Side-chain swaps in a nanobody against receptor-type tyrosine-protein phosphatase beta

The target is a fibronectin type-III domain of human receptor-type tyrosine-protein phosphatase beta.

Target sequence: APSPPSLMSFADIANTSLAITWKGPPDWTDYNDFELQWLPRDALTVFNPYNNRKSEGRIVYGLRPGRSYQFNVKTVSGDSWKTYSKPIFGSVRTKPD

Starting nanobody, numbered sequentially rather than by an antibody scheme: EVQLVESGGRLVRTGGSLRLSCAASGSVSRIDVMGWFRQAPGKEREVVALIRLRSGRTWHADFVKGRFTISRDNAKNTVYLQMNSLKPEDTAVYYCAAHYEEEEETYWGQGTQVTVSS

A model of the two together, with the target as the first chain:
């Protein structure tokens, strides 16, 4: 399995959106993507506007105001048969209305 | 592959209204989210509104709250942006986007110019 990402951080925290970033695995890691998940699962979408699966962040839209979320990120390797790292976790609360 | 064609951008006066359209063609059945972004001269592209095509769930940026409304017509594979109470700071090129969540790919239209005069 690939090495996990590290250093999860949150930025631009608003009432219904936020940016999430992390540091990718060591340079020698064979990986091609990251998998982002969150709970509760009520975001409208997660955008990667740079069309680069290896980018070290995403923007999350459509969250609920004043609500706590736990995010996790895994490193992904492979194409047809994917393997996943162990997750890293972080928590954040959106701003109230 | 998907092609996105925006239309409807033009010059309007402050307080006016405008409706933008974005027609999608090609691989449209797998599109998860469509939406509108804008880019003013010298500024970064910013999200305006998004809609999840299957559910109809929408999201709008705070700076357009109450003034802009995204909607869809899934039969025509088209999304719209109704823009009311326009202000000079809304002047920008407006881009349609189509997002495939599993592939994490976003496709963009050519943009349509909206200019709001005093």

All structures and binding changes here are computed predictions, not laboratory measurements.

The first swap is V33H, in CDR1, where the valine rests against target L44, T45 and F47. This variant's affinity probably sinks below that of the start, which is kept. The model cannot place the variant reliably; a larger, more polar ring may fit this mostly nonpolar patch poorly.

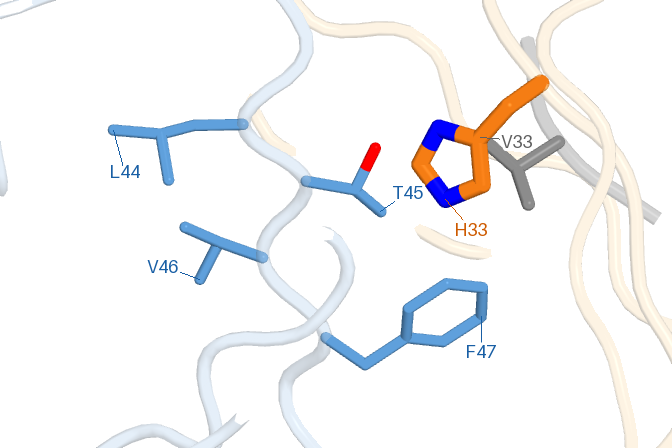
V33H beside target L44, T45, V46 and F47, with the old side chain gray, the new one orange and target residues blue. Each close-up shows one of several predicted models, with close polar atoms joined by dashes; some don't hold up in repeat predictions, and the text doesn't count them.

H99F + E104D changes CDR3. H99 touches target F47 and hydrogen-bonds to the V46 backbone, while E104 forms a salt bridge with target R58 near the like-charged D33. With both applied, binding is predicted to rise sharply, making this the best design so far. F99 lies against target T45 and F47, and D104 keeps both charged neighbors while adding packing and a hydrogen bond with target N48. Either the nonpolar ring or the shorter acid could be responsible.

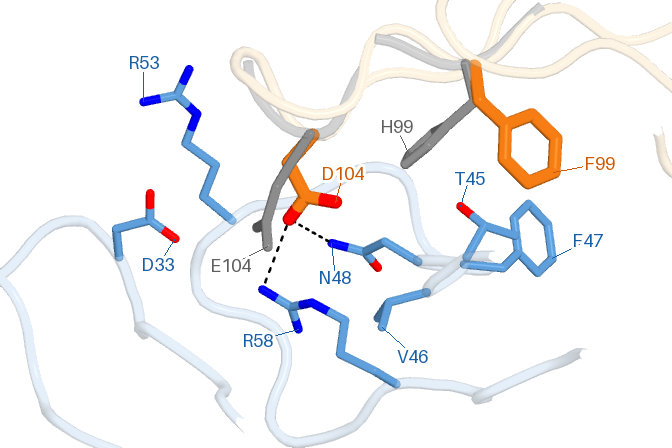
H99F + E104D among target D33, T45, F47, N48 and R58.

T106L replaces a CDR3 threonine that touches target F47 and bonds through its backbone to target N51. When it is modeled, the complex is strongly destabilized. Leucine still reaches F47, but the N51 bond disappears and binder F99 leaves target T45, suggesting that the extra bulk disturbs nearby packing.

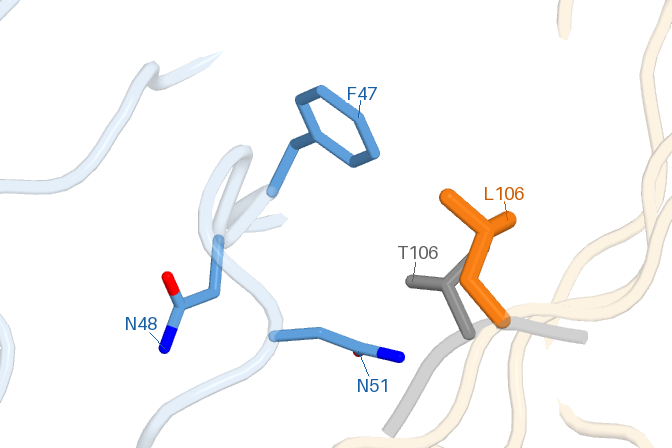
T106L with target F47, N48 and N51.

E103R reverses a CDR3 charge at a residue whose backbone hydrogen-bonds to target R53. The predicted complex seems more tightly bound, and the swap is carried forward. R103 only grazes R53, itself positive, so the contacts do not explain the gain.

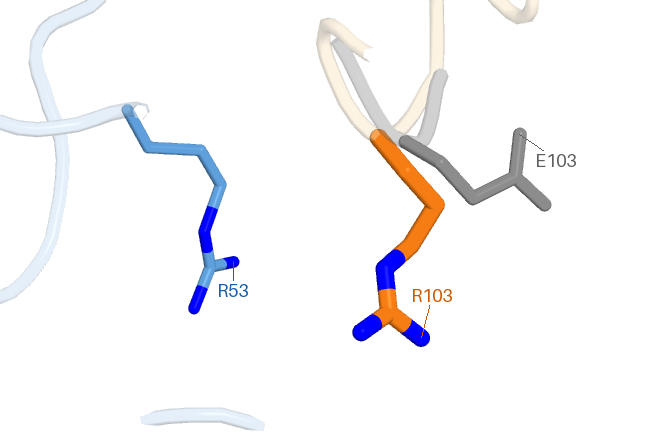
E103R beside target R53.

In R57E + E105Y, the CDR2 arginine being replaced lies against target L44 and hydrogen-bonds to the backbones of D42, A43 and G62; E105, in CDR3, just brushes target N51. The pair greatly weakens predicted affinity, and no reliable bound arrangement emerges. Glutamate cannot donate hydrogen bonds to backbone carbonyls as arginine does, a plausible cause, though the tyrosine may contribute.

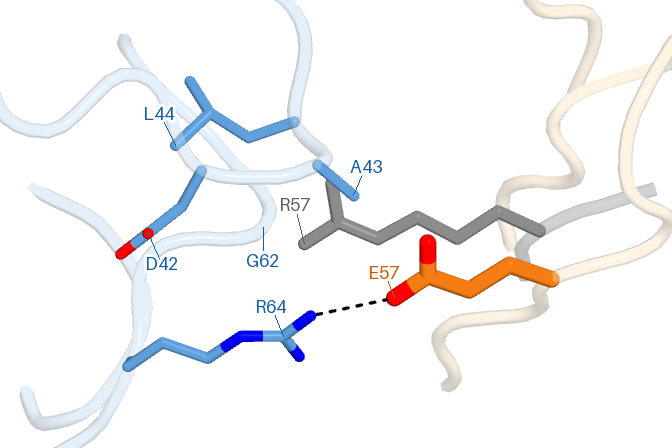
R57E with target D42, A43, L44, G62 and R64.

R57N + T106V replaces the same arginine along with the threonine beside target F47 and N51. Affinity probably falls far below the best design so far. The binder shifts: N57 scarcely reaches target L44, V106 has no stable partner, and binder E101 and D104 lose their bonds to target T45 and N48. Asparagine may be too short, but the swaps cannot be judged separately.

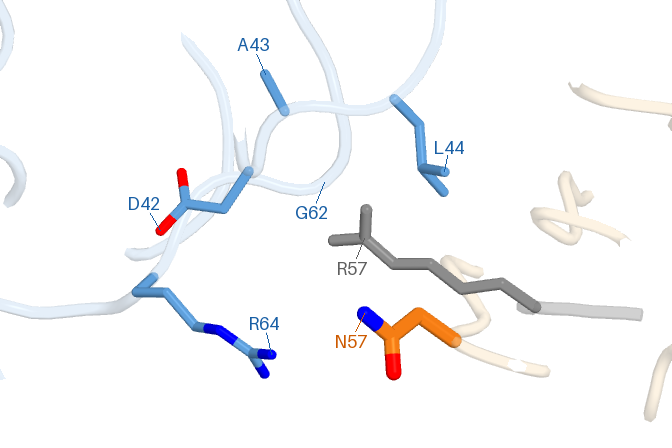
R57N with target D42, A43, L44, G62 and R64.

T106L is tried again, now alongside R103, with the threonine still contacting target F47 and N51. Binding is expected to drop steeply. This time leucine keeps the backbone bond and touches target F47, P49 and N51, so losing that bond is not the common cause. Both leucine variants separate binder F99 from target T45, which may matter more than the added contacts.

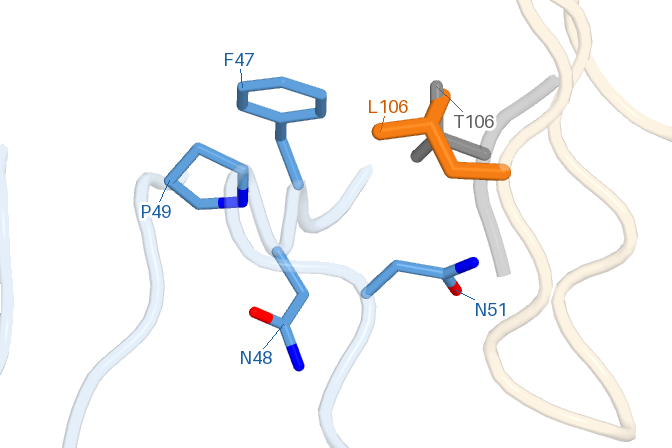
T106L with target F47, N48, P49 and N51.

V33A trims a valine that now sits against target T45. The modeled complex is heavily destabilized. Alanine hardly reaches target L44 and T45, binder R57 loses its bond to target A43, and binder D104 moves its packing from target N48 to R58. Since histidine also fares poorly, this site seems to prefer a nonpolar group of about valine's size.

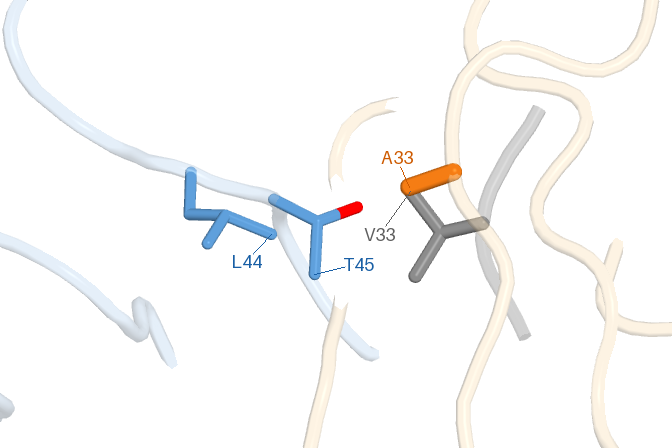
V33A beside target L44 and T45.

E101Y + E105R replaces two CDR3 acids, the first hydrogen-bonded to target T45 and the second skimming N51. The predicted complex seems much more loosely bound. Neither new residue holds a contact. Binder L50 and R52 gain contacts around target A43 to T45, but binder V33, R57 and F99 lose theirs with target T45, A43 and F47, respectively. The E101 bond may help keep this region aligned.

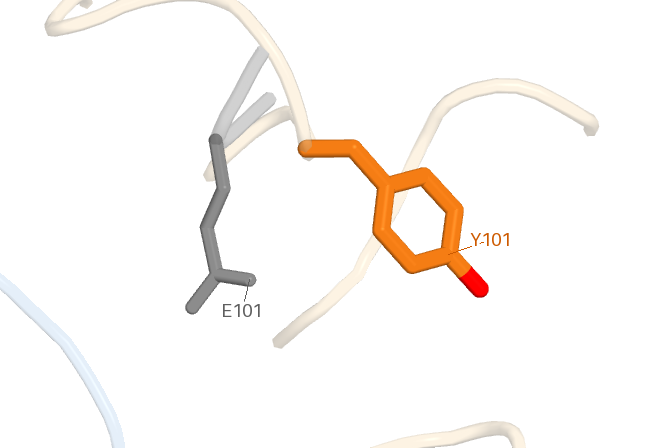
E101Y, with the old binder laid onto the new pose and no target residue near enough to draw.

R52W + E105K replaces a CDR2 arginine bonded to the backbone of target L44, plus the glutamate near target N51. Predicted affinity weakens severely, and the model finds no dependable placement. A rigid tryptophan may be unable to reproduce arginine's bond, although lysine's share is unknown.

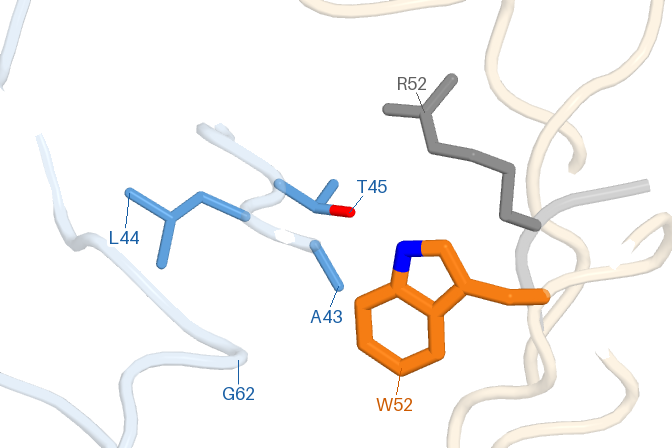
R52W with target A43, L44, T45 and G62.

R103Q + E105R changes two residues that lightly touch target R53 and N51, respectively. Affinity probably rises above the best design so far, and both swaps are carried forward. Q103 bonds through its backbone to R53, while R105 remains marginal to N51. Moving a positive charge away from R53 may let the loop settle, but neither swap is tested alone.

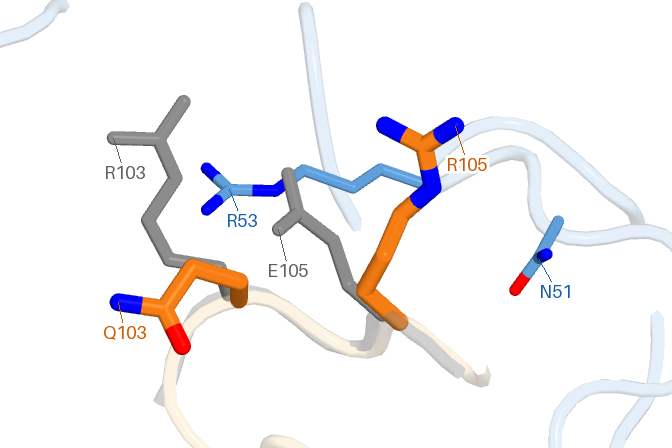
R103Q + E105R beside target N51 and R53.

L50R + R52K alters CDR2, where L50 nestles against target L44 and Y61 and R52 bonds to the L44 backbone. If both are applied, predicted binding goes far down. No trustworthy arrangement remains to inspect. Burying a charge among nonpolar side chains is likely costly, and lysine may miss arginine's bond.

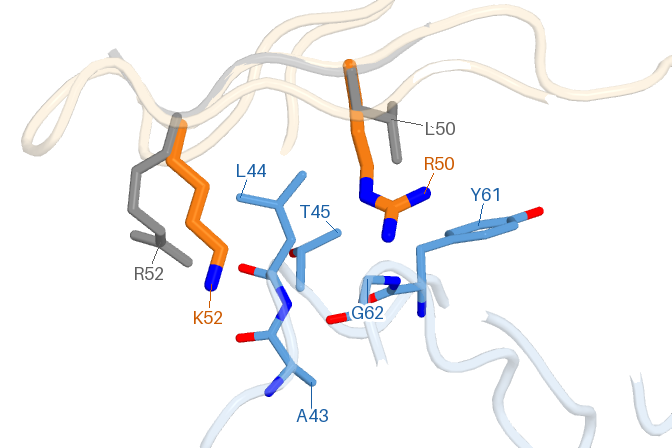
L50R + R52K laid onto the earlier design's pose, with target A43, L44, T45, Y61 and G62.

R57I changes only the arginine that bonds to the target backbone at D42, A43 and G62 and leans on L44. In the model, the complex is greatly destabilized. Isoleucine retains the L44 packing but none of the hydrogen bonds, the clearest suggestion that those bonds are what this position contributes.

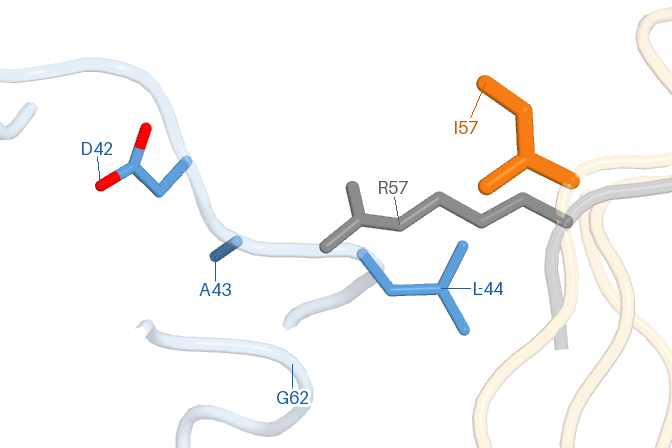
R57I with target D42, A43, L44 and G62.

R57I + D104Q combines that swap with replacement of the aspartate that engages target N48 and R58 near D33. The computed complex seems far looser and has no reliable geometry. Glutamine should remove both the repulsion from D33 and the salt bridge to R58, but because R57I is already damaging alone, its own effect is unclear.

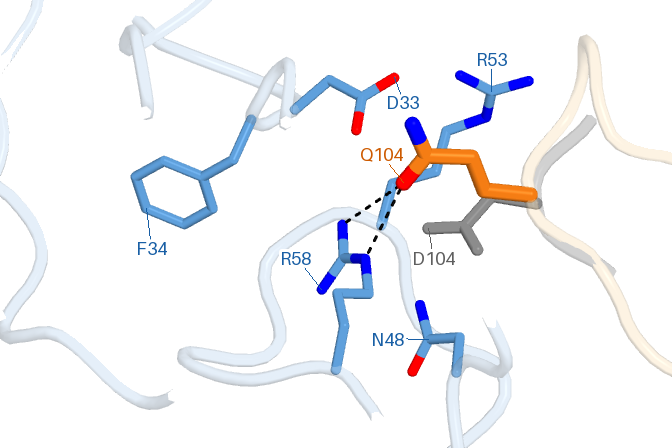
D104Q among target D33, F34, N48, R53 and R58.

R30I + R57I replaces a CDR1 arginine with no lasting target contact, together with the backbone-binding R57. The pair sharply weakens expected affinity. I30 also lacks a partner, I57 only grazes target L44, and binder Q103 loses its bond to target R53. The missing R57 bonds are probably explanation enough.

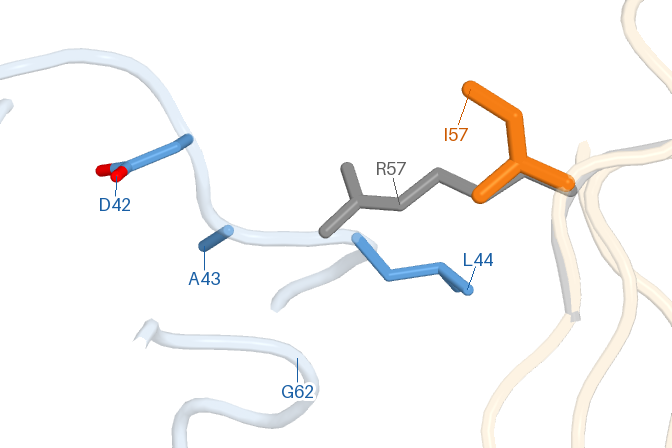
R57I beside target D42, A43, L44 and G62.

R30I + R105Y pairs the same CDR1 swap with a change to the arginine brushing target N51. Affinity probably stays level with the best design so far, which is retained. Tyrosine settles against N51 and binder V33 gains target L44, while binder L50 loses L44 and Q103 loses its bond to target R53. These changes may cancel, and both swapped positions appear tolerant.

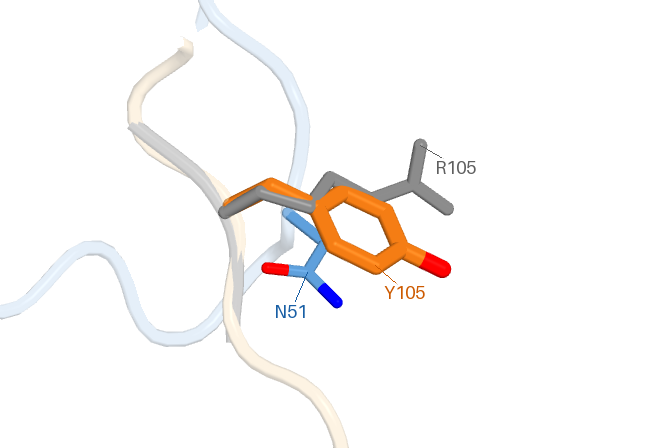
R105Y beside target N51.

F99D + T106I replaces the ring lying on target T45 and F47 and the threonine contacting F47 and N51. Binding is predicted to fall a long way. D99 hydrogen-bonds to T45 and I106 touches F47, but the binder shifts. Its V33, L50 and R52 trade their contacts with target T45, Y61 and L44 for L44, T45 and A43, respectively. A charge beside F47, extra bulk at binder position 106, or both could be the cause.

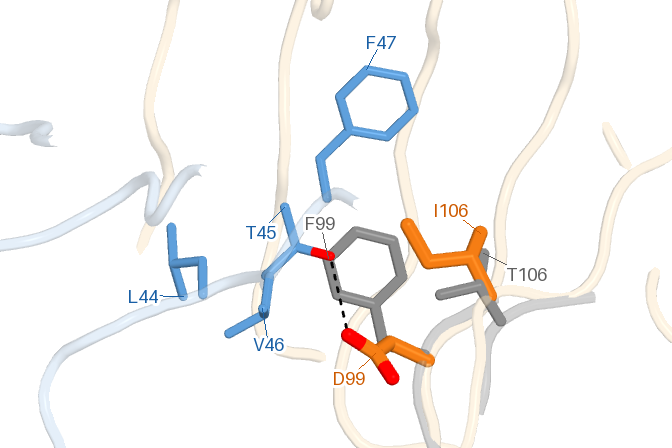
F99D + T106I with target L44, T45, V46 and F47, the old binder laid onto the new pose.

The best design overall carries H99F + E103Q + E104D + E105R relative to the start. It is predicted to bind far better, with a confidently modeled interface.

Final sequence: EVQLVESGGRLVRTGGSLRLSCAASGSVSRIDVMGWFRQAPGKEREVVALIRLRSGRTWHADFVKGRFTISRDNAKNTVYLQMNSLKPEDTAVYYCAAFYEEQDRTYWGQGTQVTVSS

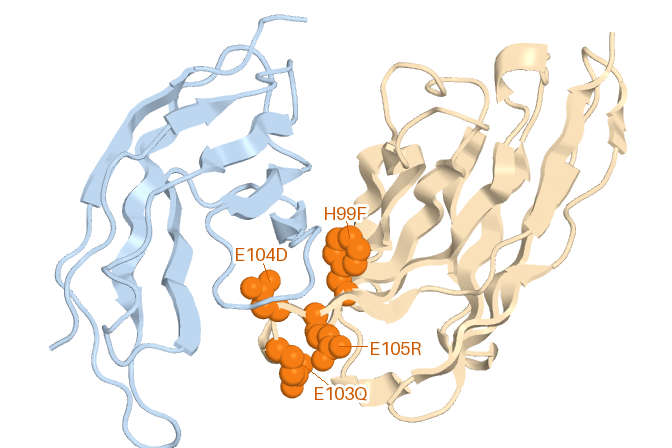
The final complex, with the target pale blue, the binder pale orange and side chains that differ from the start as orange spheres.

The predictions favor a binder that covers target L44, T45, F47 and Y61 with well-fitted nonpolar side chains. Binder V33, L50, W59 and F99 do this, helped by framework F37, V47 and W108. Around that patch they favor precise polar partners: arginine at 57, and probably at 52, to reach the target backbone, glutamate at 101 for target T45, and aspartate at 104 for target N48 and R58. Binder W59 and D62 add hydrogen bonds to target T16 and N15, though neither is varied. Threonine suits binder position 106, while 30, 103 and 105 leave the most room for change.

The clearest things to avoid in the binder are shrinking V33 or making it bulky and polar, trading R57's hydrogen bonds for packing alone, and putting leucine at 106. Paired swaps also argue, less directly, against a charge at 50 or 99 and a large aromatic ring at 52 or 101.